# Editing an antibody Fv against the PKHD-type hydroxylase Bind_0236

The target is the Fe2OG dioxygenase domain of the PKHD-type hydroxylase Bind_0236 from Beijerinckia indica subsp. indica.

Target sequence: TIFPPLFNRYDVGMGFGTHVDTAVRRNLDGSLRIRTDVSATLFLAGPEDYDGGELTIEDTYGTHSVRLPAGDLIIYPADSLHFVSPVTRGSRIASFFWIQS

Starting Fv, with heavy (HC) and light (LC) chains each numbered sequentially: VH: EVKLQQSGAELARPGTSVKLSCKASGYTFATHTIQWIKQRPGQGLEWIGAVSARNGKARFSQKFKGKATLTADKSSSTAYMQLSSLSSEDSAVYFCARNKFTITGSNEKMESYWGQGTSVTVSA VL: DIVMTQSQKFMSTSIGDRVSITCKASQNNSNYFAWYQQKPGQSPKLLIYSATTRYTGVPDRFIGSESGTDFTLTISNMQSEDLADYFCQQAYGKTVAFGAGTKLELK

Predicted complex (target, then binder):
């Protein structure tokens, strides 16, 4: 099951701090509780369009810093520690959403 | 330029504890996971566990739960491993390591750095 | 925890030979599969990551390959500096495991 996607635009100075996604999530209207086992990010701006704004994911093997081409998707565990570093040039545009397997 | 400098050799008695350090330089310590690996003389490598320098959360292989405690100190850029209730089986060289994967566009790069190792000898 | 099996503890070889070291994993997570080289008195050094990708500075005679849960490190044209211990490693789920190692020796 794929939940409704969210879209973000981060301008210079914006980012998303360290967090772990909730294993249970409501829709925006609060009407549904859904387990979220996997997080996904669809990149909508290319890496040439911004600086900073790396999606950073920590796991037991190491640290992953990612700026994928526009149109590319990355999937990672919802319970992983992750953040988006501050954008220092341009704009980062991405969609993120959750998947229950 | 990235360096993991480990503390010096330890000689300890059975039943005591030791605390090993791994000081990082050349990168932003607070955004990386530090791994710890054991190697007994003439033996292979055993993964002990890993700690996030960002929030201090640690994970362990099943064998080392209750034996090892992992912490990280952002202010000194140093990761620590404490080994408790030492026995002769704990005599080994202990390594710290840091892995980083960077993907920009289609370009993928991995960086893997290991400390020089700390020898722990447990004897009566 | 993942189980990583390197069935041969020792392998005898000669300079110039083609040598293949195998590792069977209980699970396949090739994006997190690596080969390490370790010489006496030194820290392990990464050779191959993501099952097939050579680390920076690793000679092209080192070749990583996979088939299902079977992983192979091949050294073409073995050199004297390649005499070392070789360990496979894989991360799966929340843990990491190493194989027991294979020591490469001269005949």
């Amino acid at each position: 099951t794929i939940f409704p996607p969210l879209f973000n635009r981060y301008d210079v100075g914006m980012g998303f701090g360290t967090h772990v996604d909730t294993a249970v999530r409501r829709n925006l209207d609060g009407s549904l509780r859904i387990r979220t086992d996997v997080s996904a990010t669809l990149f909508l701006a290319g890496p040439e369009d911004y600086d900073g704004g790396e999606l950073t994911i920590e796991d037991t093997y190491g640290t992953h810093s990612v700026r994928l081409p526009a149109g590319d998707l990355i999937i990672y565990p919802a319970d992983s520690l992750h953040f988006v570093s501050p954008v220092t040039r341009g704009s980062r545009i991405a969609s993120f959403f959750w998947i229950q397997s | 330029e990235v360096k993991l400098q480990q503390s010096g050799a330890e000689l300890a008695r059975p039943g005591t504890s030791v605390k090993l350090s791994c000081k990082a330089s050349g990168y932003t310590f607070a955004t990386h996971t530090i791994q710890w690996i054991k190697q007994r003389p003439g033996q292979g490598l055993e993964w002990i566990g890993a700690v996030s320098a960002r929030n201090g959360k640690a994970r362990f292989s099943q064998k080392f739960k209750g034996k090892a405690t992992l912490t990280a100190d952002k202010s000194s850029s140093t990761a620590y491993m404490q080994l408790s209730s030492l026995s002769s089986e704990d005599s080994a060289v202990y390594f710290c390591a840091r892995n980083k994967f960077t993907i920009t566009g289609s370009n993928e790069k991995m960086e893997s750095y290991w400390g020089q190792g700390t020898s722990v000898t447990v004897s009566a | 925890d993942i189980v990583m099996t390197q069935s041969q503890k020792f392998m005898s070889t000669s300079i110039g030979d083609r040598v293949s070291i195998t590792c069977k994993a209980s699970q396949n997570n090739s994006n997190y599969f690596a080969w390490y080289q370790q010489k006496p008195g030194q820290s392990p050094k990464l050779l191959i990551y993501s099952a097939t990708t050579r680390y920076t500075g690793v000679p092209d005679r080192f070749i990583g390959s996979e088939s299902g849960t079977d992983f192979t490190l091949t050294i073409s044209n073995m050199q004297s500096e390649d005499l070392a211990d070789y360990f496979c490693q894989q991360a799966y789920g929340k843990t990491v495991a190493f194989g027991a190692g294979t020591k490469l020796e001269l005949k």

All structures here are predicted, and each effect comes from comparing computed interfaces rather than from a measurement.

## The CDR3 loops

The first variant, LC Lys94Gly, is expected to make little difference. The lysine only grazes target Thr60 and Asp79, while glycine forms a backbone hydrogen bond to Thr60. The side chain seems to contribute little, and the starting design remains the baseline.

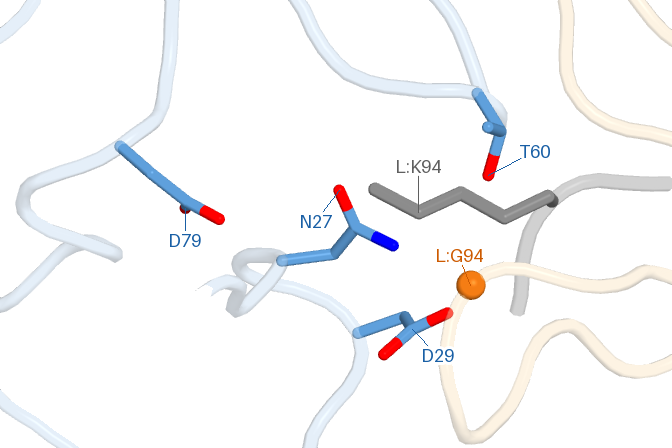
LC Lys94Gly near target Thr60 and Asp79, with the old side chain in gray, the new residue in orange and target residues in blue. Dashes in these pictures mark polar contacts in a single prediction; the discussion ignores those that don't recur across predictions.

Combining HC Ser52Thr with HC Gly105Tyr is expected to hurt badly. In the baseline, HC Ser52 hydrogen-bonds to target Glu58, and HC Gly105 pairs backbone to backbone with target Arg67. The variant cannot be placed reliably on the target, so its new contacts are unknown.

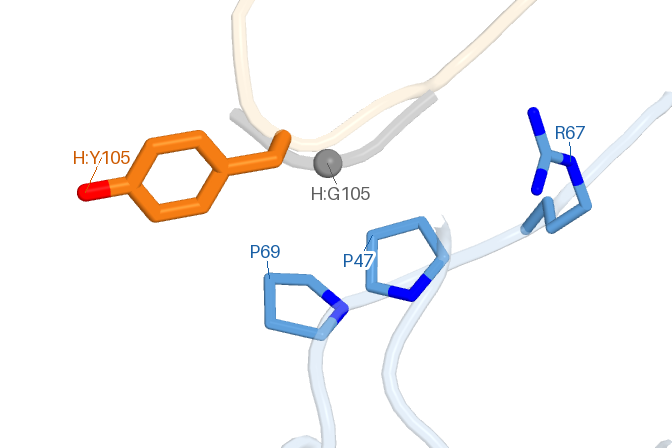
HC Gly105Tyr beside target Pro47, Arg67 and Pro69.

HC Gly105Tyr with LC Gly93His is also expected to hurt badly, again leaving the binding arrangement uncertain. LC Gly93 has only a marginal contact with target Thr60 to lose. Suspicion falls on the shared tyrosine, which may not fit where glycine brings the backbone against target Arg67, although that edit is never tested alone. Neither pair is kept.

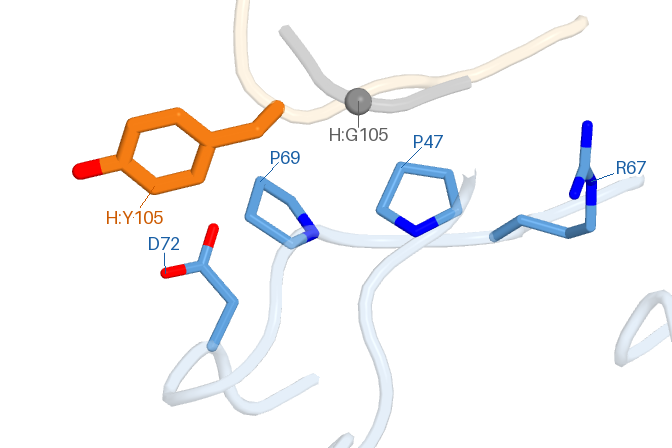
HC Gly105Tyr, overlaid on the baseline pose, near target Pro47, Arg67, Pro69 and Asp72.

## CDR-L1 and target Asp59

LC Tyr32Lys is expected to help. The tyrosine hydrogen-bonds to target Asp59 and His64 and lies against Tyr61 and His64. Lysine gives up His64, keeps the Tyr61 contact and forms a salt bridge with Asp59. It probably suits this spot because its hydrocarbon stem can rest on a ring while its charged tip reaches the carboxylate. Although HC Arg54 loses contact with target Leu81, this variant becomes the baseline.

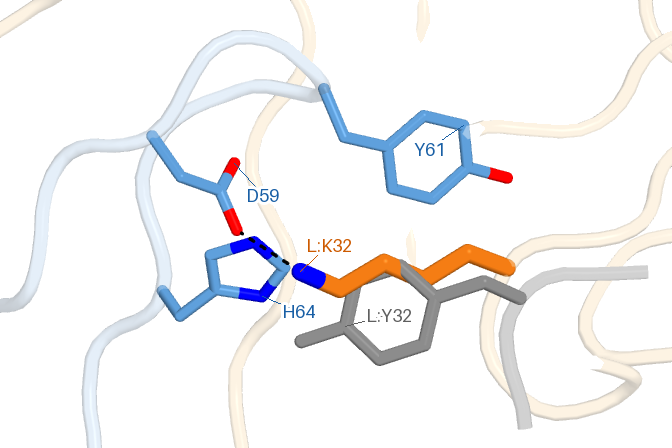
LC Tyr32Lys with target Asp59, Tyr61 and His64.

## Around target Phe83 and Tyr61

Together, HC Thr31Tyr and LC Ala91Arg are expected to hurt. Each new residue keeps its predecessor's partner, target Phe83 and Tyr61 respectively. However, LC Lys32 loses both its salt bridge and its Tyr61 contact, which gains at HC His32 and HC Asn99 apparently cannot offset. One plausible reading is that the bulky, positive arginine displaces the lysine.

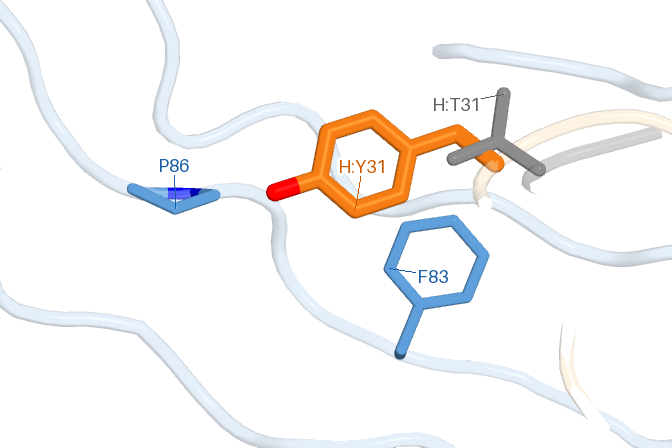
HC Thr31Tyr near target Phe83 and Pro86.

For HC Thr31Ser plus HC His32Trp, the expected effect is neutral. Serine exchanges threonine's contact with target Phe83 for a backbone hydrogen bond to Thr63. Histidine sits against target Thr63, whereas the larger tryptophan only skims it and Glu58. HC Thr33 also picks up target Thr60. These trades seem to cancel, and the baseline stands.

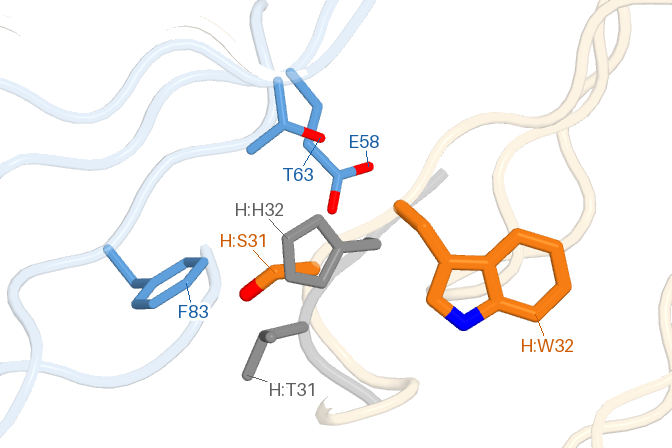
HC Thr31Ser and HC His32Trp with target Glu58, Thr63 and Phe83.

The variant carrying HC Arg54Leu and HC Asn99Thr is expected to hurt. Arginine hydrogen-bonds to target Thr18 and leans on Thr18 and Phe83; leucine offers only nonpolar contact with Thr18 and Leu81. At HC 99, threonine preserves the backbone pairing with target Thr63 but drops asparagine's hydrogen bond to the Tyr61 backbone. Either lost bond could matter, and both edits are discarded.

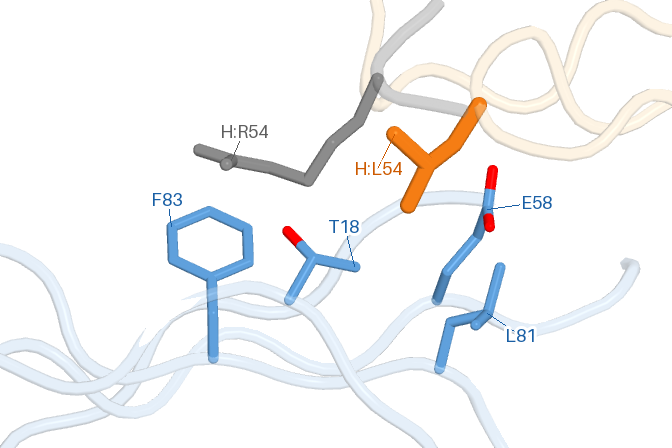
HC Arg54Leu among target Thr18, Glu58, Leu81 and Phe83.

Pairing HC Ala50Pro with LC Lys32Asp is expected to hurt. Proline, like alanine, hardly reaches target Thr60. Aspartate holds no lasting contact, so the salt bridge to target Asp59 and the Tyr61 contact disappear, as does the bond from HC Gln35 to the Tyr61 backbone. Repulsion between the aspartates is a likely cause, though the proline may share the blame. The lysine stays.

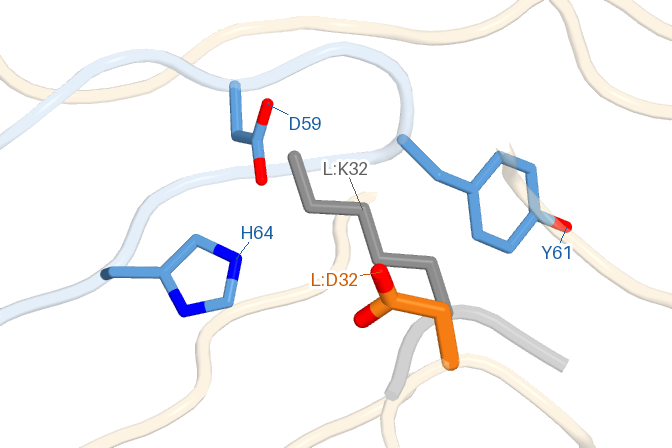
LC Lys32Asp with target Asp59, Tyr61 and His64.

## CDR-H2 and target Leu81

HC Ser52Pro and HC Arg54Phe are jointly expected to help. Serine's hydrogen bond to target Glu58 and arginine's to Thr18 both go, along with arginine's Phe83 contact. In their place, proline nestles against target Leu81, and phenylalanine covers Thr18 and Leu81. Burying this largely nonpolar patch appears to be worth more than the lost bonds. The credit belongs to the pair, and both edits enter the baseline.

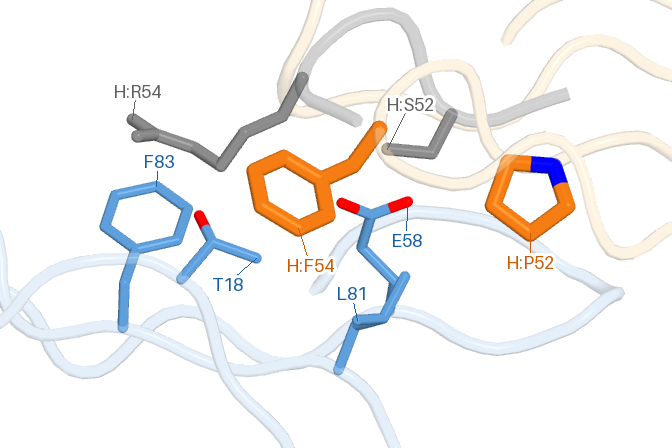
HC Ser52Pro and HC Arg54Phe with target Thr18, Glu58, Leu81 and Phe83.

On its own, HC Phe54Leu is expected to hurt. Leucine still meets target Thr18 but touches Phe83 instead of Leu81, while HC Thr33 gains a bond to the target Asp59 backbone. This single edit suggests that hydrophobicity is not enough: the broad, flat ring probably spans Thr18 and Leu81 better than a branched chain does. Phenylalanine is retained.

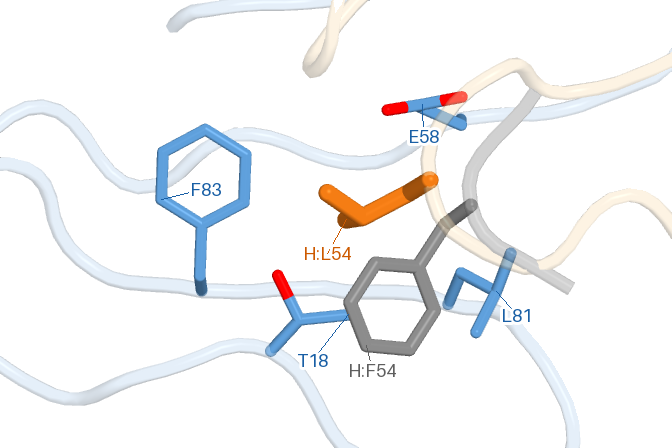
HC Phe54Leu near target Thr18, Leu81 and Phe83.

## Along target Thr60 to Leu68

A variant with HC Thr31Ser and LC Gly93Ile is expected to hurt. Serine keeps the contact with target Phe83, and isoleucine turns a faint touch on Thr60 into a backbone hydrogen bond. The cost may lie farther away: despite gains at HC Met110 and LC Lys32, HC Gln35 loses its bond to the target Thr60 backbone, HC Asn55 leaves Leu81, and HC Phe101 leaves Tyr61.

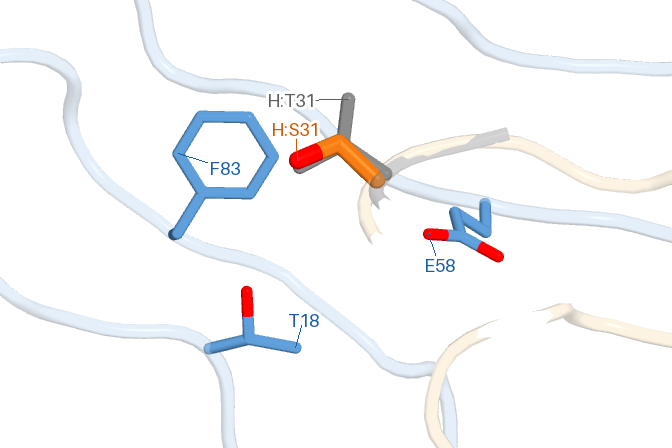
HC Thr31Ser with target Thr18, Glu58 and Phe83.

In CDR-H3, HC Phe101His with HC Ile103Trp is expected to hurt. The strand-like backbone pairing with target Thr63, Ser65 and Arg67 survives, which points to the side chains. Histidine lacks phenylalanine's contacts with target Tyr61 and His64, and tryptophan lies on His64 and Val66 where isoleucine covers Val66 and Leu68. A salt bridge between LC Lys94 and target Asp79 also goes. The original pair probably fits this surface more closely.

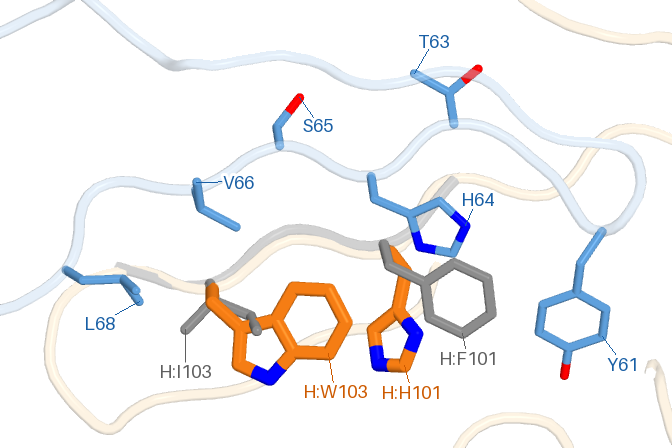
HC Phe101His and HC Ile103Trp along target Tyr61, His64, Val66 and Leu68.

The single edit LC Phe33Ile is expected to hurt. Phenylalanine only brushes target Tyr61, and isoleucine has no consistent target contact. Yet HC Phe101 and LC Lys32 both come away from Tyr61 as HC Met110 moves onto it, so the ring may work indirectly by supporting the residues around that tyrosine. The baseline is unchanged by any variant in this section.

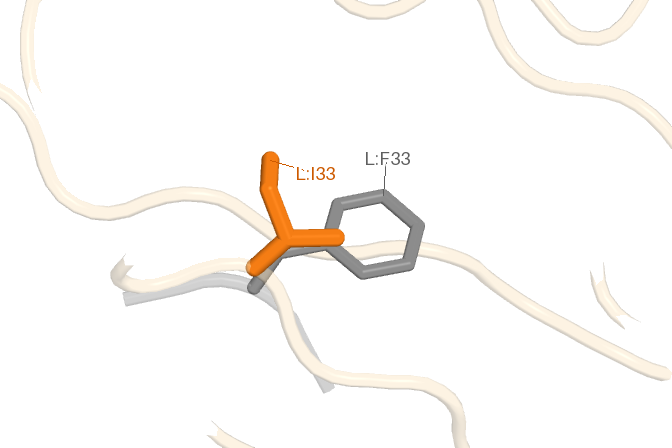
LC Phe33Ile, with no target residue near enough to be drawn.

## CDR-H1, CDR-H2 and target Glu58

HC Thr31Gln combined with HC Thr33Asn is expected to help. Glutamine maintains the contact with target Phe83. Asparagine keeps threonine's hydrogen bond to target Glu58, and also rests against that residue and bonds to the Asp59 backbone, plausibly because its amide reaches farther than a hydroxyl.

Nearby, HC Arg59 leaves target Thr60 for a salt bridge with Glu58, HC Pro52 closes on Glu58, and HC His32 bonds to target Thr63. Fuller engagement of Glu58 may explain the gain, which comes despite the loss of the LC Lys94 salt bridge. Neither edit is isolated, and both join the baseline.

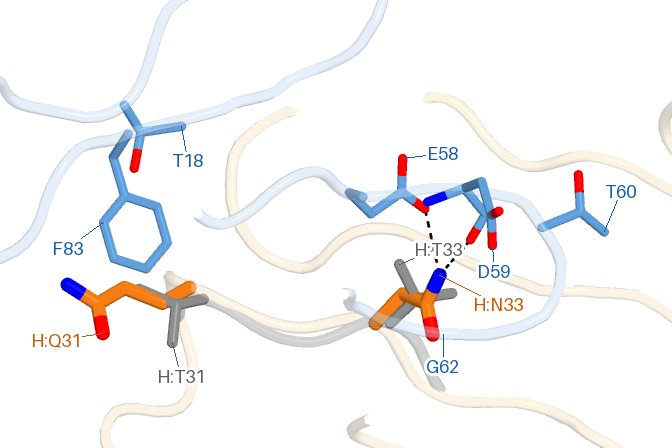
HC Thr31Gln and HC Thr33Asn near target Glu58, Asp59, Thr60 and Phe83.

With HC Pro52Leu and HC Phe54Asp, the change is expected to hurt. Leucine touches target Glu58 and Leu81 as proline does, but aspartate retains only Thr18 of phenylalanine's partners. HC Asn55 also loses target Leu81, HC Asn33 sits less closely on Glu58, and HC Phe101 leaves Tyr61, though other contacts form at Thr60 and Tyr61. A carboxylate probably suits neither the nonpolar patch nor the nearby glutamate, and proline's rigidity may be missed too. Neither edit is kept.

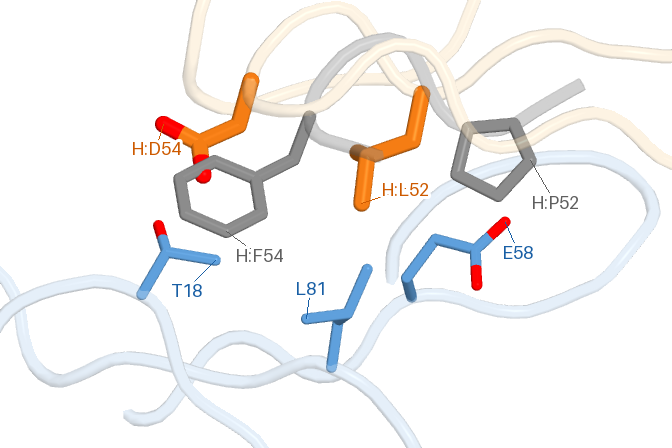
HC Pro52Leu and HC Phe54Asp with target Thr18, Glu58 and Leu81.

## The whole interface

The best design carries LC Tyr32Lys with HC Thr31Gln, Thr33Asn, Ser52Pro and Arg54Phe. Together these edits are expected to help greatly relative to the start, and the interface is predicted with confidence.

Final sequence: VH: EVKLQQSGAELARPGTSVKLSCKASGYTFAQHNIQWIKQRPGQGLEWIGAVPAFNGKARFSQKFKGKATLTADKSSSTAYMQLSSLSSEDSAVYFCARNKFTITGSNEKMESYWGQGTSVTVSA VL: DIVMTQSQKFMSTSIGDRVSITCKASQNNSNKFAWYQQKPGQSPKLLIYSATTRYTGVPDRFIGSESGTDFTLTISNMQSEDLADYFCQQAYGKTVAFGAGTKLELK

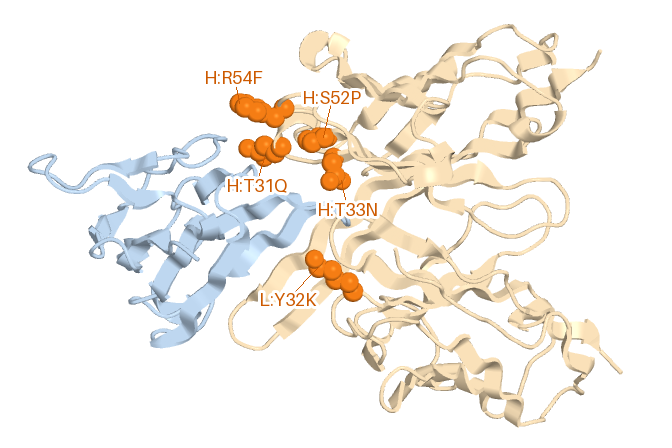
The final complex, with the target in pale blue, the binder in pale orange and side chains that differ from the start as orange spheres.

The predictions favor a binder that follows the target from Glu58 to Leu68. HC Asn99, Phe101, Ile103 and Gly105 pair their backbones with this stretch, with the aromatic at 101 and the branched hydrophobe at 103 covering its side chains. Target Tyr61 is held by HC Gln35 and Phe101 and by LC Lys32, Gln89 and Ala91.

Around that core, they favor a positive side chain at LC 32 for target Asp59, and an amide at HC 33 (tested with HC Gln31) alongside HC Arg59 for target Glu58. For the target's Thr18 and Leu81 patch, they favor an aromatic ring at HC 54, accompanied by proline at HC 52.

Single edits argue against replacing the rings at HC 54 and LC 33 with branched aliphatic chains. Paired edits, less conclusively, argue against acids at LC 32 or HC 54, a large cation at LC 91 and, above all, bulk at HC 105.